# Side-chain substitutions in a minibinder for translation initiation factor IF-3

The target is translation initiation factor IF-3 from Acidobacteriota.

Target sequence: MASRFSKNRNPRFNRGPLHKTNERIRIPSVRVIDEDGEQLGVMDTRDAIQRARDEGKDLVEVAPNAKPPVCRIIDYGKFLYEEKKKAHEAKKKQVTVQVKEIKFRPGTDDHDYGYRKERAREWITDGDKVRATIAFRGREMTHRELGANLLAKLRDDLADIADVEVTPKMEGYQMFVIFVPKKAKV

Starting binder sequence: SKMAEELKNEVELVLIVAKYSPKLSKEKLLKKAEKLKKLIKENKKKASDADKKLYDKYISILEMFENIVKYEDDRIDAEMGFDKLRKLLNQ

Computed backbone of the complex, before any changes:
Amino acid sequence: MASRFSKNRNPRFNRGPLHKTNERIRIPSVRVIDEDGEQLGVMDTRDAIQRARDEGKDLVEVAPNAKPPVCRIIDYGKFLYEEKKKAHEAKKKQVTVQVKEIKFRPGTDDHDYGYRKERAREWITDGDKVRATIAFRGREMTHRELGANLLAKLRDDLADIADVEVTPKMEGYQMFVIFVPKKAKV
Amino acid sequence: SKMAEELKNEVELVLIVAKYSPKLSKEKLLKKAEKLKKLIKENKKKASDADKKLYDKYISILEMFENIVKYEDDRIDAEMGFDKLRKLLNQ
């Protein structure tokens, strides 16, 4: 039985990036995107493998838990190089303080405001700076006080975890403020 | 419900495609998100109270997705954002 030759893989052991390719993808149907991001649709896995082979590439499972699983047609060496490069860049970002941005409209309602506020809290708690921006369009520029009031509310709601680094100021058609974490946290 | 699960899968697909299709235009991604939000809002009108709460969550996730697409210029940060939204979607 082919399935009985498989060794038990313990997820606690680090064996590097684990993306199934080609015939190792045992699911009967997959969604396929090409190297350039074009969606090729849902197809039989065997057909997807053959299509990748015809292009001299590999079928790489990029989202195994999606329904259906999502695969990409790309040279596997290129895929690994891209993944290594992204991981290196992500590691560099962890060493530096990052500035995350949230955007509001002057008329943002309480429901949307609450959701975006929680995003800001998450980033501040993670040690990042948050730039909160009000984007004005057309006649909204005549109601700048609505933007200022929104940013003041956000300042008050974040006061337990954040200080203001840059007080509200206009930059073109935007009003923004920058928040920073109170003292470094683990 | 079966409809709520199908809509959840469609939201997740938008996030996956955006992560793994960096050459797709922002316009295409935003149109796809808007079309899906309209579909969710239509289904919300006839949904149970439990499903309405799920649909509000899906709409909020799509709105956060749209902000990432519009305003996040750093590709690594955008992909991290899409990953966080997928985690939130599956909670």
């Amino acid at each position: 039985m082919a399935s009985r030759f498989s060794k038990n893989r313990n997820p606690r052991f680090n064996r590097g990036p684990l993306h199934k390719t080609n015939e190792r993808i045992r699911i009967p149907s997959v969604r396929v995107i090409d190297e350039d991001g074009e969606q090729l649709g849902v197809m039989d896995t065997r057909d997807a493998i053959q299509r990748a082979r015809d292009e001299g590439k590999d079928l790489v499972e990029v989202a195994p838990n999606a329904k259906p699983p999502v695969c990409r047609i790309i040279d596997y060496g290129k895929f690994l190089y891209e993944e290594k490069k992204k991981a290196h860049e992500a590691k560099k970002k962890q060493v530096t303080v990052q500035v995350k941005e949230i955007k509001f409209r002057p008329g943002t309602d309480d429901h949307d405001y609450g959701y975006r506020k929680e995003r800001a809290r998450e980033w501040i708690t993670d040690g990042d700076k948050v730039r909160a921006t009000i984007a004005f369009r057309g006649r909204e520029m005549t109601h700048r006080e609505l933007g200022a009031n929104l940013l003041a509310k956000l300042r008050d709601d974040l006061a337990d975890i954040a200080d203001v680094e840059v007080t509200p100021k206009m930059e073109g058609y935007q009003m923004f403020v920058i928040f920073v974490p109170k003292k470094a946290k683990v | 419900s079966k409809m709520a699960e199908e809509l959840k899968n469609e939201v997740e697909l938008v996030l996956i495609v955006a992560k793994y299709s960096p050459k797709l235009s922002k316009e295409k991604l935003l149109k796809k998100a808007e079309k899906l939000k309209k579909l969710i809002k239509e289904n919300k009108k006839k949904a149970s109270d439990a499903d309405k709460k799920l649909y509000d969550k899906y709409i909020s996730i799509l709105e956060m997705f749209e902000n990432i697409v519009k305003y996040e210029d750093d590709r690594i940060d955008a992909e991290m954002g899409f990953d966080k939204l997928r985690k939130l979607l599956n909670q």

Every structure and effect described here is a computational prediction, unconfirmed by experiment.

## Y20W

Tyr20, in the binder's first helix, rests against target Val62. The predicted effect of replacing it with tryptophan is neutral, and the starting design remains the baseline, the best design so far. The indole keeps Val62 and reaches target Arg72, Phe79 and Glu83, while binder Tyr71 meets target Tyr115. The site appears to accept a larger ring without rewarding it.

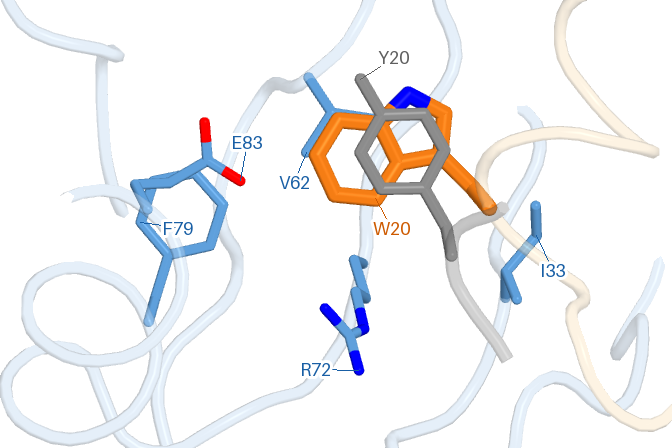
Y20W near target Val62, Arg72, Phe79 and Glu83, with the old side chain gray, the new one orange and target residues blue. Each close-up shows one of several predicted models, with close polar atoms joined by dashes; the discussion ignores those that don't recur across predictions.

## K84L

Lys84, in the binder's fourth helix, only grazes target Asp126. Leucine here is computed to make little difference and is not kept. It lies against target Tyr115, Glu118 and Arg119, but the binder shifts, gaining contacts elsewhere and losing the salt bridge from its Asp77 to target Lys93. The gains and losses may cancel.

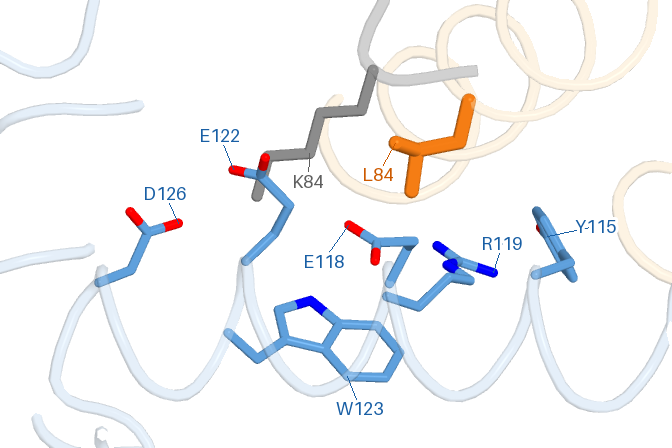
K84L with target Tyr115, Glu118, Arg119 and Asp126.

## E12D

Glu12, in the first helix, has no stable contact with the target. Shortening it to aspartate is computed to be favorable, and this mutant becomes the baseline.

Asp12 merely brushes target Ala66, which hardly explains the result. Farther away, binder Asn67 hydrogen-bonds to target His111, and binder Tyr71 and Glu72 engage target Tyr115, while the loop after the first helix loosens its hold on target Asp36 and Gly37. The benefit may come indirectly from this adjustment.

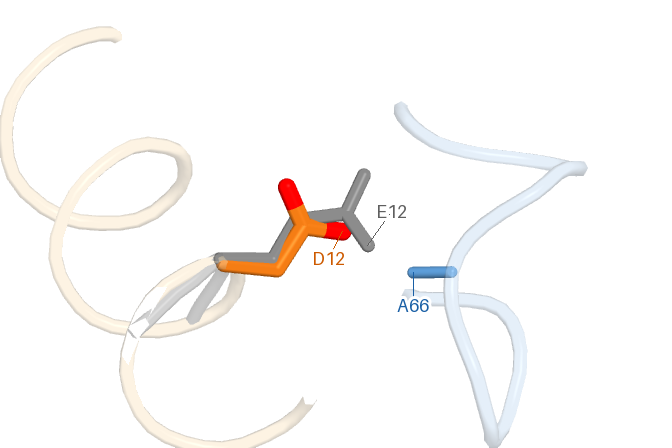
E12D beside target Ala66, with the old binder superimposed on the new pose.

## Y20M

In this baseline, binder Tyr20 lies against target Val62 and Arg72. With methionine in its place, the predicted effect is negative, so tyrosine stays. Met20 keeps Val62 but loses Arg72. Since tryptophan was tolerated, the site probably prefers a broad aromatic face, which can support an arginine side chain better than a narrow, flexible thioether can.

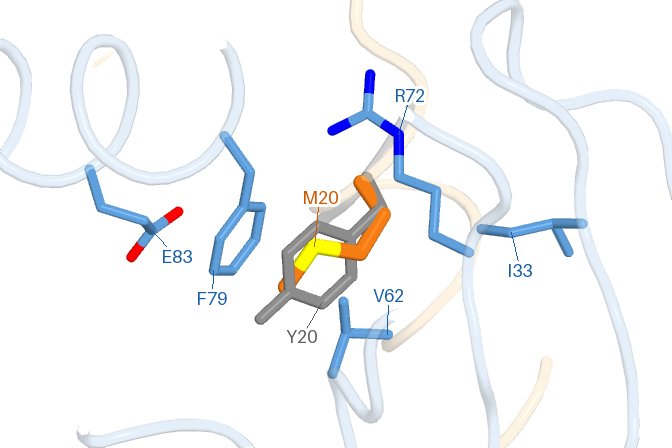
Y20M with target Val62, Arg72 and neighboring residues.

## S21G

Ser21, in the loop after the first helix, lightly touches target Asp36 and Gly37. Substituting glycine has a positive predicted effect and is carried forward. Gly21 makes the same faint contacts, but binder Leu24 now settles against target Gly37 and Glu38, although the hydrogen bond to target His111 disappears. Glycine's small size and backbone freedom may let the two loops fit together more closely.

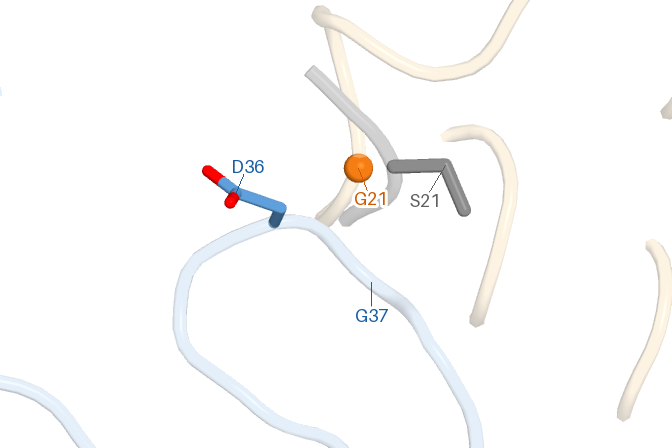
S21G opposite target Asp36 and Gly37.

## G21H+Y71W

Binder Gly21 skims target Asp36 and Gly37, and Tyr71, in the third helix, now leans on target Arg116. Enlarging both is computed to be strongly unfavorable, and the pair is discarded.

His21 contacts target Ile33, Gly37 and Arg72 and hydrogen-bonds to the Gly37 backbone, whereas Trp71 scarcely reaches Arg116. Binder Val17, Tyr20 and Leu24 lose their contacts with target Gln39, Arg72 and Gly37, respectively. Histidine may be displacing its neighbors, but the two substitutions cannot be judged separately.

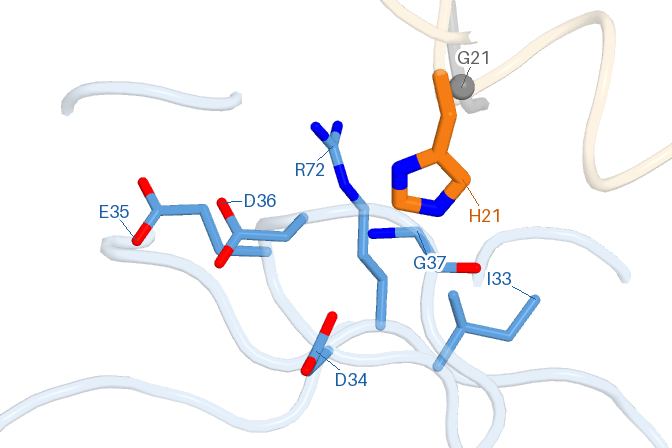
G21H with target Ile33, Gly37, Arg72 and nearby loop residues.

## I76V

Ile76, in the fourth helix, nestles among Lys86, Glu89, Ala90 and Lys93 of a target helix. Trimming it to valine has a large negative predicted effect, and isoleucine is retained.

Val76 reaches Glu89 and Ala90 but neither lysine. The binder's first helix also exchanges contacts, gaining target His19, Ile33 and Phe79 while Asn9, Val17 and Tyr20 lose theirs with target Lys67, Gln39 and Arg72. The penalty may owe more to this wider rearrangement than to the missing methyl group itself.

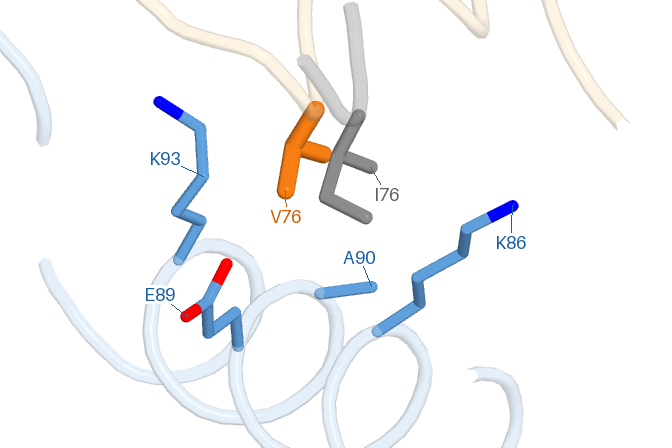
I76V against target Lys86, Glu89, Ala90 and Lys93.

## L24H+K28E

The binder's loop residue Leu24 covers target Gly37 and Glu38, and Lys28, in the second helix, forms a salt bridge with Glu38. Together, histidine at 24 and glutamate at 28 are computed to be highly unfavorable, leaving the baseline unchanged. Neither new residue holds a lasting contact. The mutant gives up both nonpolar packing and charge pairing at this acidic loop, and the share due to each is unknown.

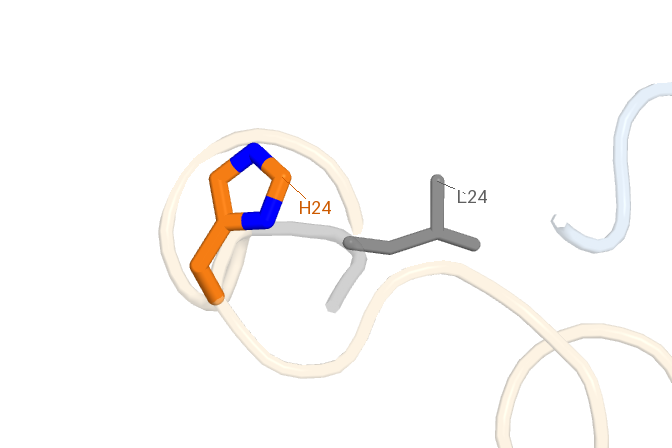
L24H, with the old binder overlaid on the new pose and no target residue close enough to draw.

## L13F+Y58W

Leu13, in the first helix, touches target Arg31, while Tyr58, in the third, makes no persistent target contact. The predicted effect of the double substitution is positive, and both enter the baseline.

Phe13 spreads across target Arg31, Ile33, Gln39 and Val70, and Trp58 stays out of the interface. Binder Glu10 gains a salt bridge to Arg31, and Lys23 meets target Asp36. Binder Tyr20 trades packing on target Arg72 for Phe79, and Val17 leaves Gln39. A flat ring plausibly suits the nonpolar patch on the target's strands, although this mutant alone cannot assign the credit.

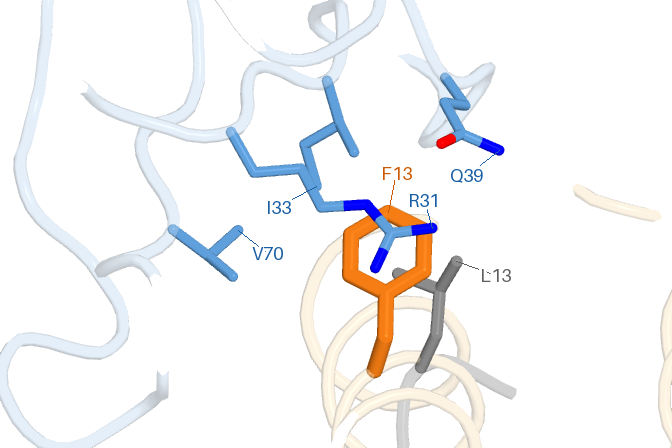
L13F with target Arg31, Ile33, Gln39 and Val70.

## E79K

Glu79, in the binder's fourth helix, lies along target Lys86 and forms a salt bridge with it. Reversing its charge is computed to be very unfavorable, so glutamate remains. Lys79 places a positive charge close to Lys86, and the exchange of attraction for repulsion is the likely cause.

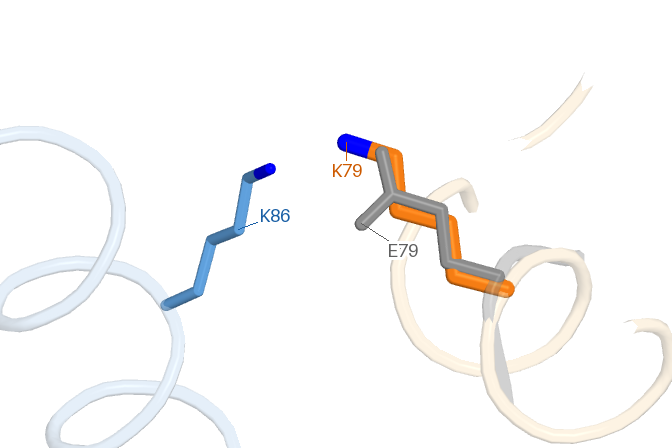
E79K next to target Lys86.

## I76V on the L13F+Y58W baseline

Binder Ile76 still contacts target Lys86, Glu89, Ala90 and Lys93. This time the predicted effect of valine is negligible, and the baseline stands. Val76 again loses both lysines, but the other contacts hold. The improved baseline may resist rearrangement better, so the cost of a shorter side chain seems to depend on the rest of the interface.

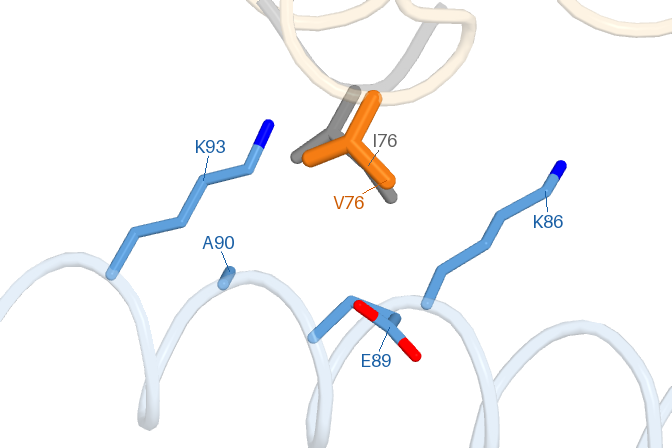
I76V in the newer baseline, with target Lys86, Glu89, Ala90 and Lys93.

## F13L

Binder Phe13 spans target Arg31, Ile33, Gln39 and Val70. Restoring leucine, with Trp58 left in place, is computed to be strongly unfavorable, and phenylalanine stays.

Leu13 no longer reaches Ile33, and binder Tyr20 and Lys23 lose their packing on target Phe79 and Asp36. This reversion isolates position 13 and points to phenylalanine as the main source of the earlier gain, probably because its ring covers more of the patch.

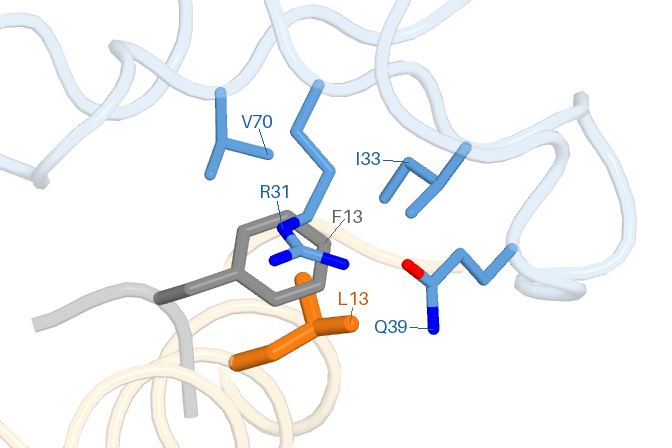
F13L with target Arg31, Ile33, Gln39 and Val70.

## K28D

Binder Lys28 pairs with target Glu38. Aspartate in its place is computed to be roughly neutral and is not adopted. Asp28 puts like charges close together with little consequence, perhaps because solvent screens them. This makes the loss of Leu24 the likelier cause of the L24H+K28E result, although both the baseline and the acid differ.

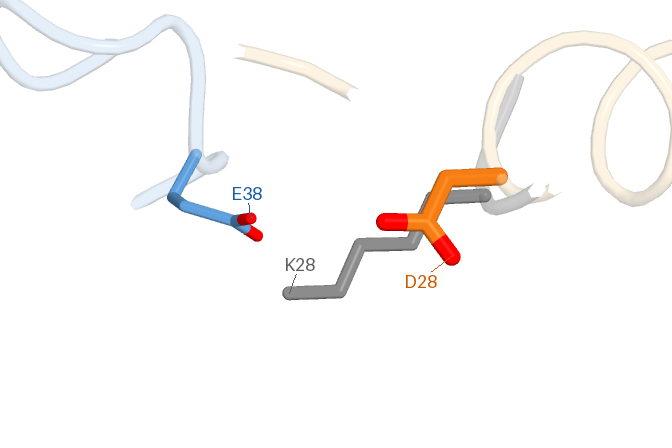
K28D near target Glu38.

## F13I+V17I

In the first helix, Phe13 covers target Arg31, Ile33, Gln39 and Val70, and Val17 just grazes Ile33 and Gly37. Isoleucine at both positions has a large negative predicted effect, and neither substitution is kept.

Ile17 picks up the Ile33 contact that Ile13 loses, and binder Glu10 and Pro22 gain contacts. However, binder Asn9, Tyr20 and Lys23 lose packing on target Lys67, Phe79 and Asp36. The resemblance to F13L suggests that the missing ring is responsible, though Ile17 may contribute.

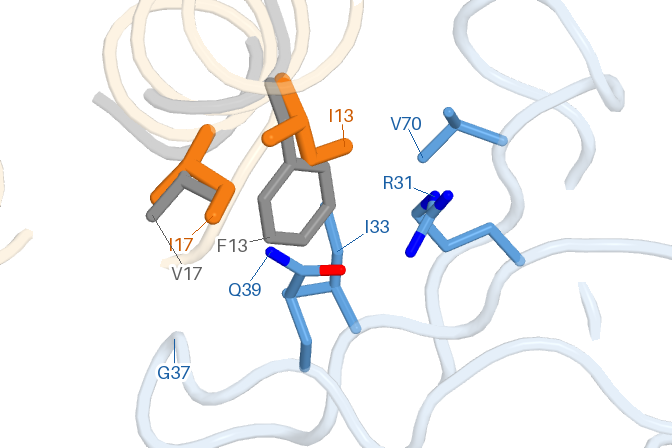
F13I+V17I with target Arg31, Ile33, Gly37, Gln39 and Val70.

## L88I

Leu88, in the fourth helix, has no sustained contact with the target. The predicted effect of isoleucine is neutral, and leucine is retained. Ile88 also stays clear of the target, as might be expected for a conservative exchange outside the interface.

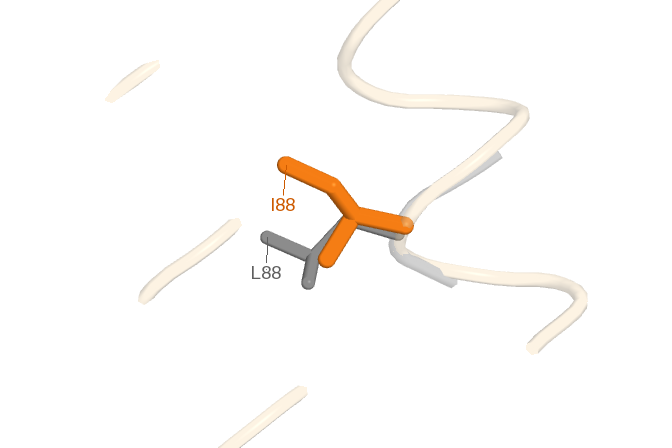
L88I, with no target residue near enough to be shown.

## The final design

The best design carries E12D+L13F+S21G+Y58W. It is computed to be far more favorable than the starting binder, and its interface is predicted with confidence.

Final binder sequence: SKMAEELKNEVDFVLIVAKYGPKLSKEKLLKKAEKLKKLIKENKKKASDADKKLYDKWISILEMFENIVKYEDDRIDAEMGFDKLRKLLNQ

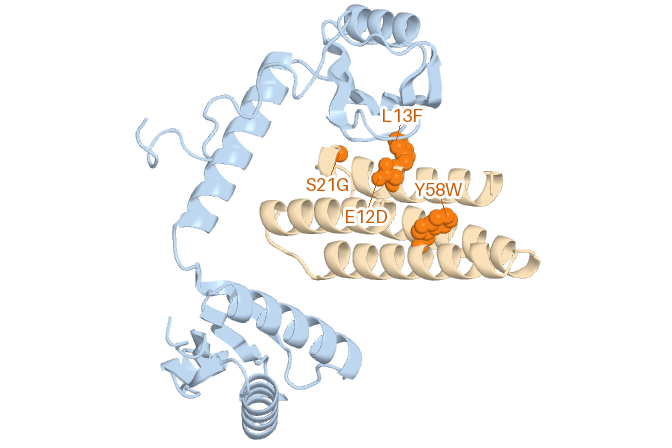
The final complex, with the target pale blue, the binder pale orange and side chains that differ from the start as orange spheres.

## What the predictions favor against IF-3

On the target's strands, the predictions favor aromatic side chains: phenylalanine at binder position 13, over Arg31, Ile33, Gln39 and Val70, and tyrosine at 20, beside Val62 and Phe79. Binder Ile16 adds packing on target Ala63 and Val70. At the target's acidic loop, the favored arrangement is glycine at 21 with leucine at 24. Aspartate is preferred to glutamate at 12, apparently for indirect reasons.

Along the target's lysine-rich helix, binder Glu79 pairs with Lys86, and isoleucine is the safer choice at 76, although valine can be tolerated. Binder Glu5, Glu10, Glu72, Asp74 and Asp77 also meet basic target residues, and Asn67 and Tyr71 rest on target Tyr115, but none of these was tested alone.

The predictions argue against aliphatic replacements at 13, methionine at 20, a positive charge at 79, and the combinations G21H+Y71W and L24H+K28E. Extra contacts, as with Trp20 or Leu84, do not by themselves improve predicted binding, and salt bridges are unequal: charge reversal is computed to be costly at 79 but tolerated at 28.